Scientist: The target is TusC from Salmonella typhi: MKRIAFVFSTAPHGSASGREGLDALLATSALTEALGVFFISDGVFQLLPGQKPDAVLARDYIATFKLFDLYDIDQCWICAASLRERGLENVNFVVNATPLEPVALRRELGNYDVILRF
The starting binder is an antibody Fv: VH: QVQLVQSGAEVKKPGASVKVSCKASGYTFTDYFMHWVRQAPGQGLEWMGYIYPKDGKTKYHQNFKDRVTMTRDTSISTAYMELSRLRSDDTAVYYCARESASSGETADLVYWGQGTTVTVSS VL: DIVMSQSPSSLSASVGDRVTITCKSSQSLLDEFSGKNLLAWYQQKPGKSPKLLIYWASTLQSGVPDRFSGSGSGTDFTLTISSLQPEDFATYYCQQDLTGWTFGQGTKLEIK
Where do they meet?

Colleague: Along the target's helical stretch from P102 to L109, with loop residue E101, helix residue R84, and strand residues I40 and R117 nearby. Binder residues carry H: or L: for heavy or light chain, numbered sequentially along each; target residues have no prefix. All structures and outcomes here are computed, not measured, and real binding may differ.

Scientist: What is the expected effect of H:E105->Y + L:F33->Y?

Colleague: It is expected to diminish binding greatly. H:E105 normally forms a salt bridge with R84, while L:F33 nestles among I40, P102, L105, R106 and L109. A hydroxyl may suit that largely hydrophobic patch poorly, but the variant cannot be placed reliably, and neither edit is isolated.

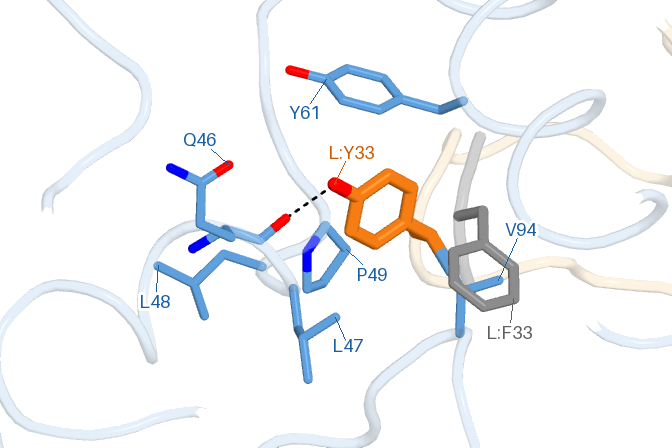
L:F33->Y with target Q46, L47, L48, P49, Y61 and V94, the old binder overlaid on the new pose (old side chain gray, new orange, target blue). The close-ups each come from a single predicted structure, whose polar contacts are dashed; the text follows the consensus of the predictions, so the two can differ.

Scientist: Does H:F33->D + H:H35->Y help or harm?

Colleague: It harms predicted binding severely. H:F33 rests against R107, which H:H35 only grazes. Aspartate could pair with arginine but gives up the ring's flat surface, and tyrosine adds bulk. The new arrangement is too uncertain to show which matters.

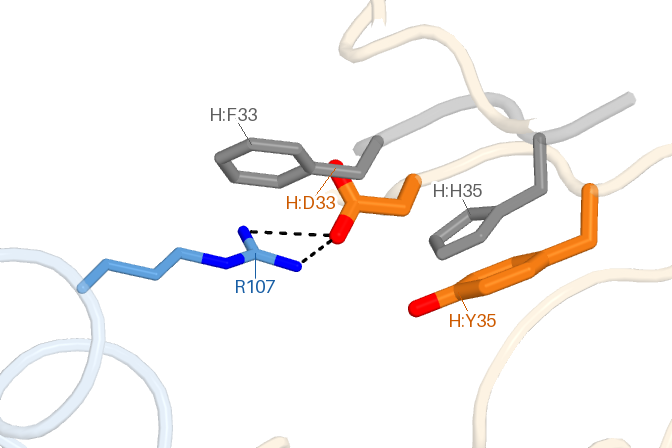
H:F33->D + H:H35->Y with target R107.

Scientist: Suppose H:Y50->D + L:E32->D is introduced. What happens?

Colleague: Predicted binding probably weakens. Beforehand, H:Y50 brushes R107, and L:E32 lies against I40 and pairs with R117. The shorter aspartate might not reach R117, though there is no dependable pose to confirm that.

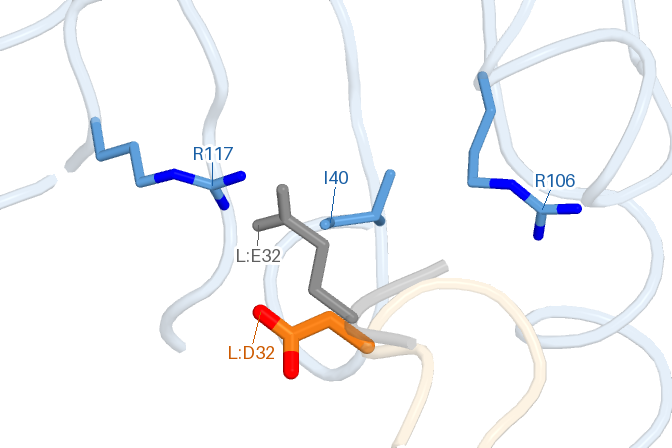
L:E32->D with target I40, R106 and R117.

Scientist: Does H:S103->F + L:L98->Q bring stronger binding?

Colleague: No, modelled binding weakens sharply, and the placement becomes unclear. A small serine beside E101 and A104 turns bulky, and the leucine against R106 turns polar. Crowding or lost packing could each contribute.

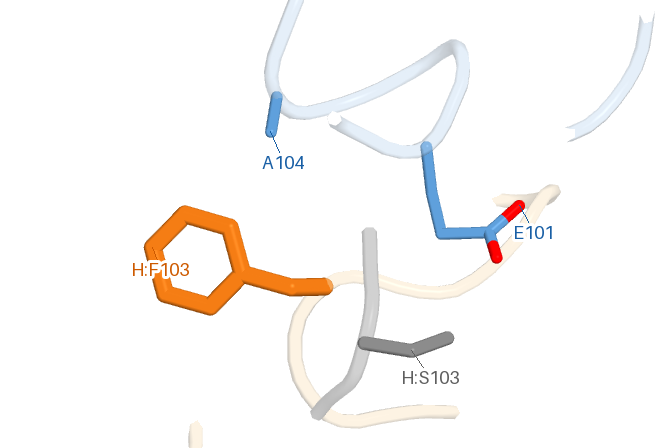
H:S103->F with target E101 and A104.

Scientist: Does H:Y50->D + H:G104->R bind more tightly?

Colleague: No, less tightly in the prediction, with no settled pose. H:G104 makes backbone hydrogen bonds to V103 and A104, a close approach that may favor glycine. But the H:Y50 ring near R107 also disappears, so the cause stays open.

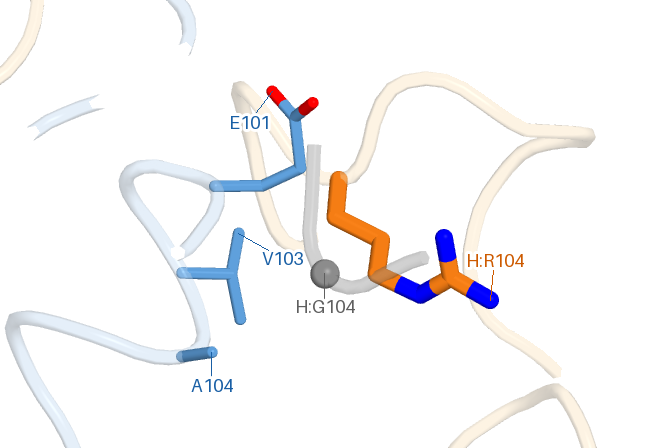
H:G104->R with target E101, V103 and A104.

Scientist: Does L:F33->I + L:S34->A hold on more firmly?

Colleague: Seemingly not; its predicted grip loosens. Isoleucine may cover the hydrophobic patch less fully than phenylalanine, and L:S34, against P102, loses its hydroxyl. The new contacts are unresolved.

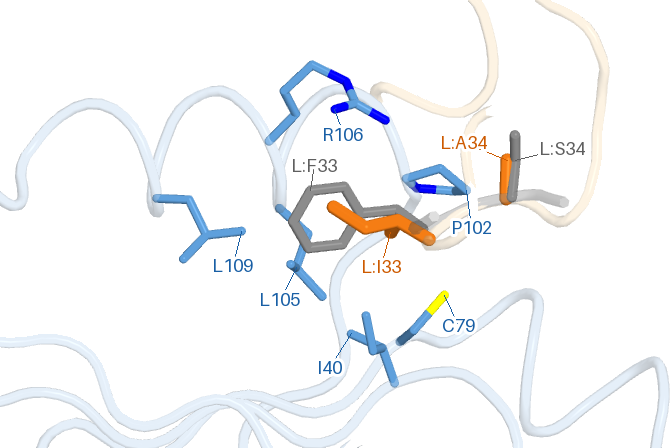
L:F33->I + L:S34->A with target I40, C79, P102, L105, R106 and L109.

Scientist: What should I expect from H:Y50->W + H:E105->D?

Colleague: Expect greatly diminished binding. The ring beside R107 grows, and the acid paired with R84 shortens. Without a trustworthy pose, the contacts cannot explain the drop.

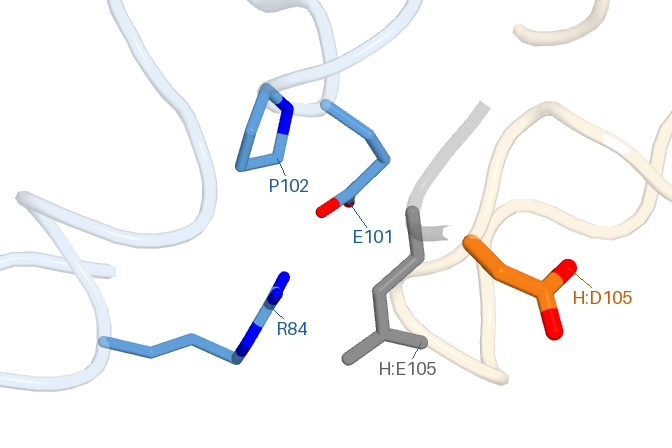
H:E105->D with target R84, E101 and P102.

Scientist: Tell me plainly whether H:F33->Y helps or harms.

Colleague: It helps predicted binding, giving a new best design so far. The ring still lies against R107, and H:Y50 gains a hydrogen bond to that arginine. Tyrosine plausibly preserves the aromatic surface while offering a polar edge suited to a charged neighbor.

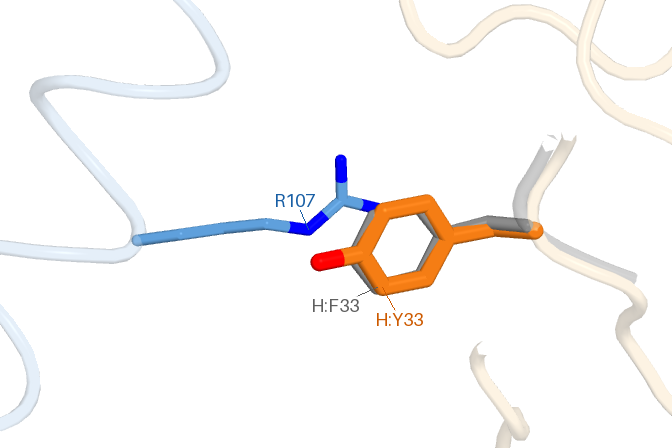
H:F33->Y with target R107.

Scientist: Suppose the next step adds H:T58->A + H:E105->S to that design.

Colleague: Probably little change in predicted binding, so neither is kept. H:58 has no stable target contact either way. Serine still touches E101 but gives up the R84 salt bridge, and H:Y50 loses its hold on R107. Removing repulsion between H:E105 and E101 may compensate.

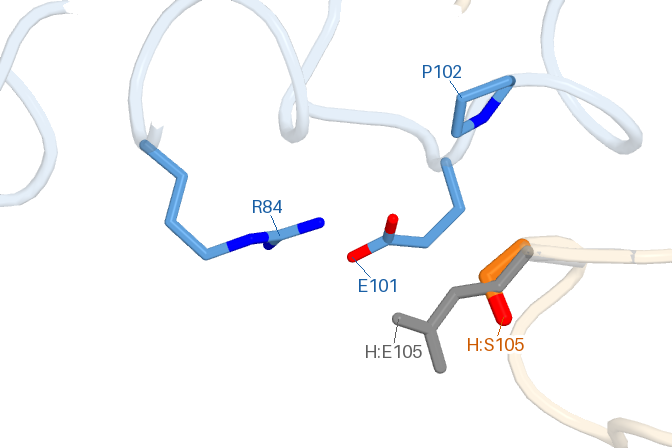
H:E105->S with target R84, E101 and P102.

Scientist: Does H:Y52->N + H:S103->T strengthen binding?

Colleague: No; computed binding roughly matches the best design so far, which stands. Neither residue at H:52 steadily engages the target, and threonine skims E101 just as serine does.

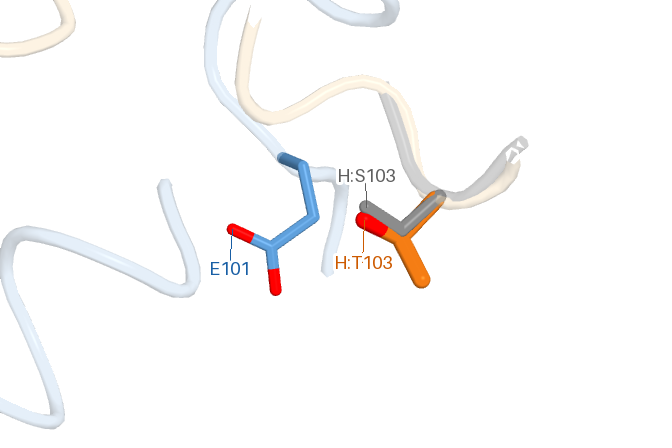
H:S103->T with target E101.

Scientist: Does H:H35->W + L:L98->K bind more tightly?

Colleague: No, it is predicted to bind far less tightly. The original residues lightly touch R107 and R106, respectively. Tryptophan could crowd the site and lysine could repel the arginines, but the geometry is too doubtful to tell.

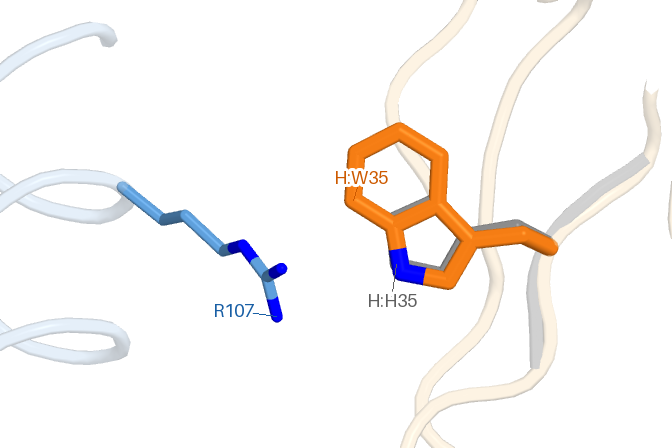
H:H35->W with target R107, the old binder overlaid on the new pose.

Scientist: Does L:W101->E grip the target harder?

Colleague: Seemingly not; the modelled grip loosens. Tryptophan's glancing contact with R107 becomes a salt bridge, L:D97 also pairs with R107, and H:G104 and L:L98 gain backbone hydrogen bonds. However, H:Y50 loses its bond to R107, and L:E32 leaves I40. Perhaps tryptophan supports the surrounding loops in a way that added charge pairs cannot replace.

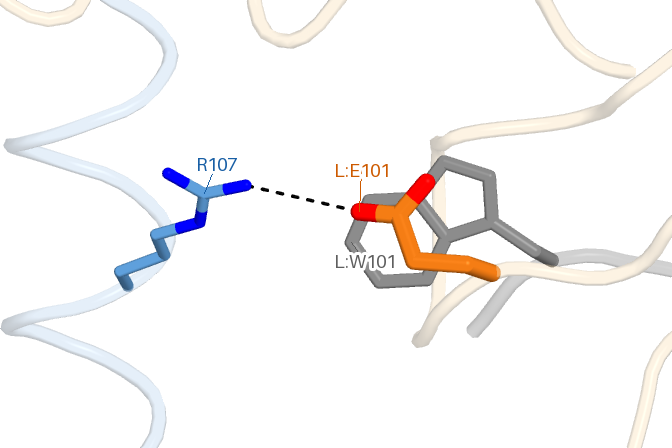
L:W101->E with target R107.

Scientist: What is the expected effect of H:G104->D + H:E105->T?

Colleague: It is expected to diminish binding. H:D104 retains the backbone bond to V103 but presses a negative charge against E101, which is plausibly unfavorable. H:T105 meets P102 instead of bridging to R84. The H:Y50 bond to R107 and the H:A107 contact with V103 also go.

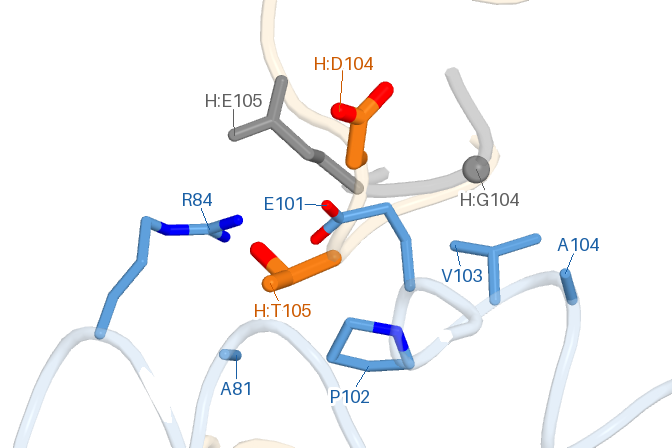
H:G104->D + H:E105->T with target R84, E101, P102, V103 and A104.

Scientist: Does L:E32->Q help or harm?

Colleague: It harms predicted binding. Glutamine still rests on I40, but the salt bridge to R117 becomes a hydrogen bond. Elsewhere, L:L38 settles against R106 and H:E105 loses its packing with E101. Since glutamine and glutamate are similar in size, the charge seems to matter.

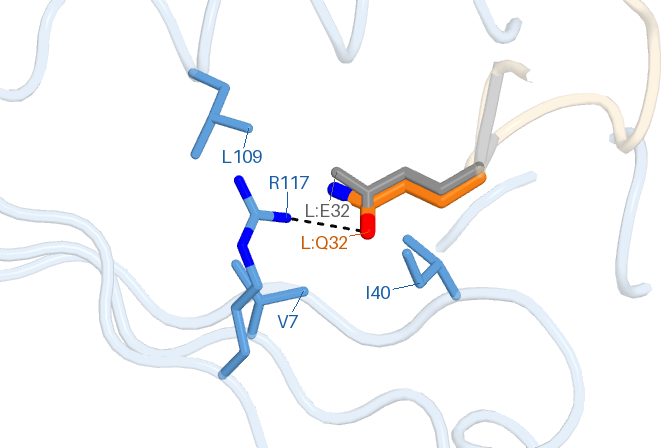
L:E32->Q with target V7, I40, L109 and R117.

Scientist: Suppose H:E105->T is introduced alone.

Colleague: Little change is predicted, and it is not kept. Threonine touches E101, while the R84 bridge and the H:Y50 contacts with R107 vanish, apparently dispensable once the repulsion goes too. This points to H:G104->D as the likely liability in the earlier pair.

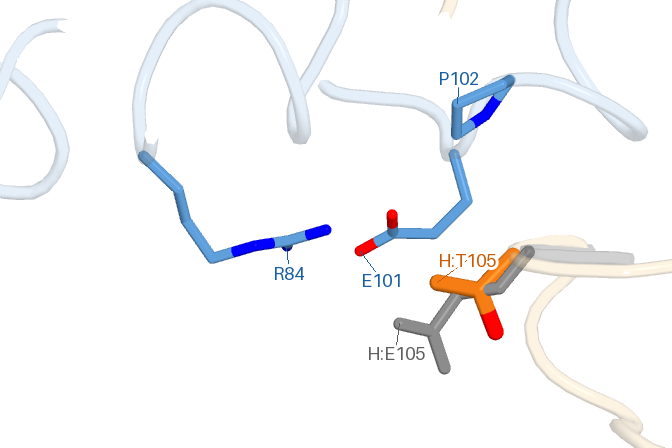
H:E105->T with target R84, E101 and P102.

Scientist: Does L:L38->V + L:D97->E bring stronger binding?

Colleague: Yes, stronger binding is predicted, and both edits carry forward. L:97 goes from grazing R106 to making a backbone hydrogen bond with it. Valine, like leucine, has only slight contact there. This step alone cannot apportion the credit.

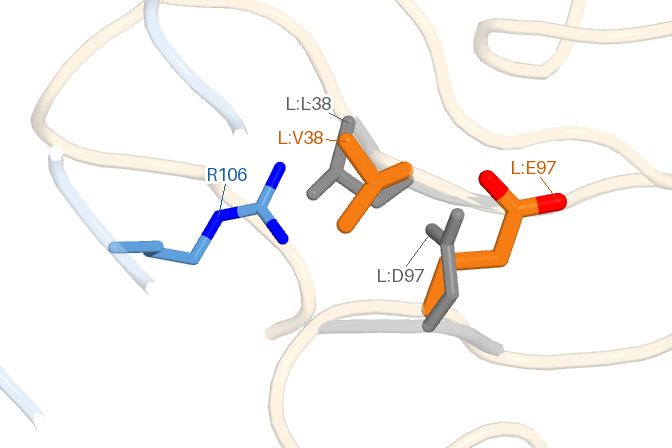
L:L38->V + L:D97->E with target R106.

Scientist: Does L:V38->L bind more tightly than the best design so far?

Colleague: No, less tightly in the prediction, so valine stays. Both residues just brush R106, but restoring leucine removes the L:E97 backbone bond. With that glutamate present, the smaller valine may leave room for the loop to approach.

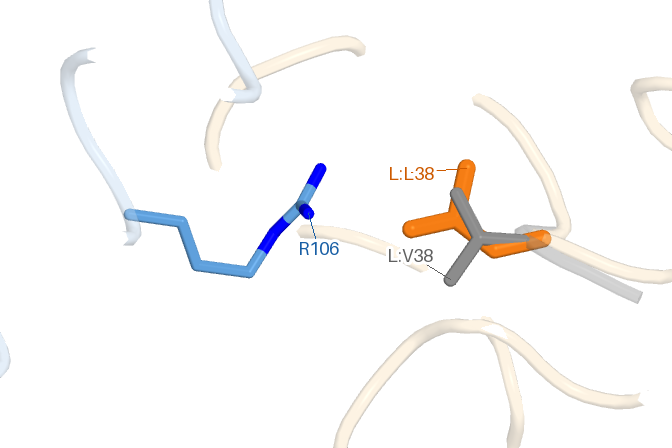
L:V38->L with target R106.

Scientist: Does H:A101->S + H:S103->T hold on more tightly?

Colleague: Seemingly yes; predicted binding improves slightly, and both are kept. H:101 gains a hydroxyl but still makes no lasting target contact, and H:103 gains a methyl but still only skims E101 and A104. The contacts do not explain the gain.

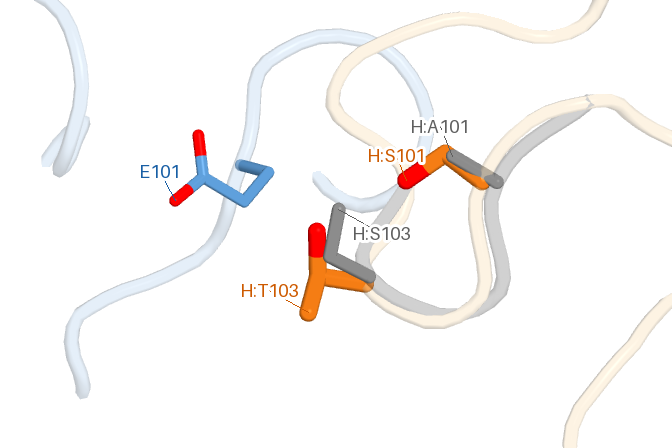
H:A101->S + H:S103->T with target E101.

Scientist: What should I expect from L:D31->Q + L:F33->I?

Colleague: Expect greatly diminished binding. Glutamine loses the R106 salt bridge, leaving only faint contacts. Isoleucine keeps P102, L105 and R106 and picks up C79, but loses I40 and L109. L:E32 also leaves I40, and the backbone bond to R106 shifts from L:E97 to L:L98. Lost charge and poorer hydrophobic coverage may both contribute.

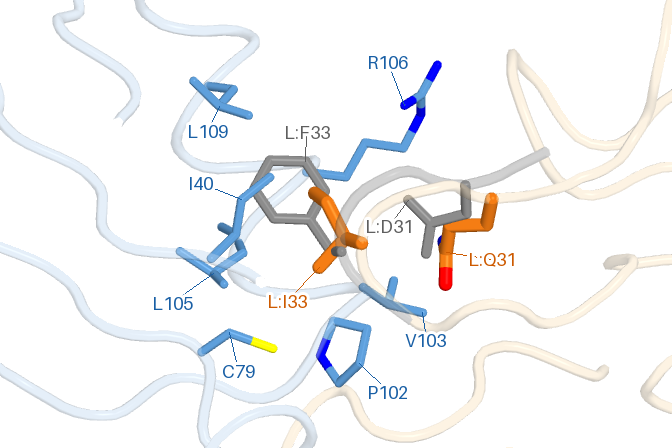
L:D31->Q + L:F33->I with target I40, C79, P102, V103, L105, R106 and L109.

Scientist: Which design ranks best overall?

Colleague: The one carrying H:F33->Y + H:A101->S + H:S103->T + L:L38->V + L:D97->E. It is predicted to bind far better than the start, with moderate confidence in its interface. Its sequence is: VH: QVQLVQSGAEVKKPGASVKVSCKASGYTFTDYYMHWVRQAPGQGLEWMGYIYPKDGKTKYHQNFKDRVTMTRDTSISTAYMELSRLRSDDTAVYYCARESSSTGETADLVYWGQGTTVTVSS VL: DIVMSQSPSSLSASVGDRVTITCKSSQSLLDEFSGKNVLAWYQQKPGKSPKLLIYWASTLQSGVPDRFSGSGSGTDFTLTISSLQPEDFATYYCQQELTGWTFGQGTKLEIK

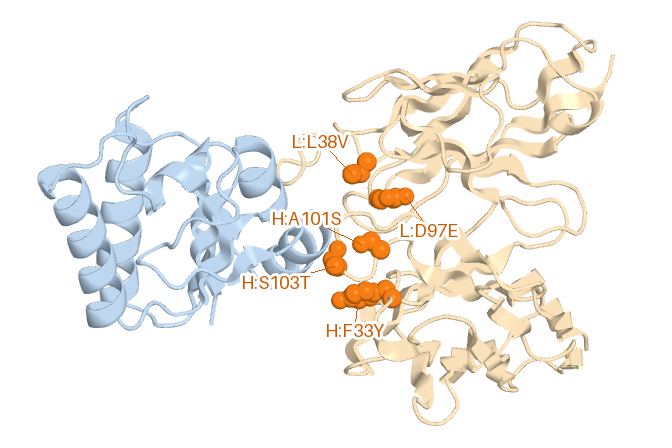
The final complex, with the target pale blue, the binder pale orange and side chains that differ from the start as orange spheres.

Scientist: So what does this target want from a binder?

Colleague: The predictions favor acids facing its arginines: L:D31 at R106, L:E32 at R117 and H:E99 at R107, although only the charge of L:E32 is examined alone. They favor the aromatic H:Y33 and H:Y50 around R107, with L:W101 retained, and phenylalanine at L:33 spanning the hydrophobic patch from I40 to L109. Near R106, they prefer compact L:V38 together with L:E97 and nonpolar L:L98. Glycine at H:104 suits the backbone approach to V103, while H:105 tolerates serine or threonine.

They argue against putting an acid at H:104 beside E101, neutralizing L:E32, or trading the aromatic rings for acids. Even a new salt bridge can come with weaker predicted binding when it costs a ring.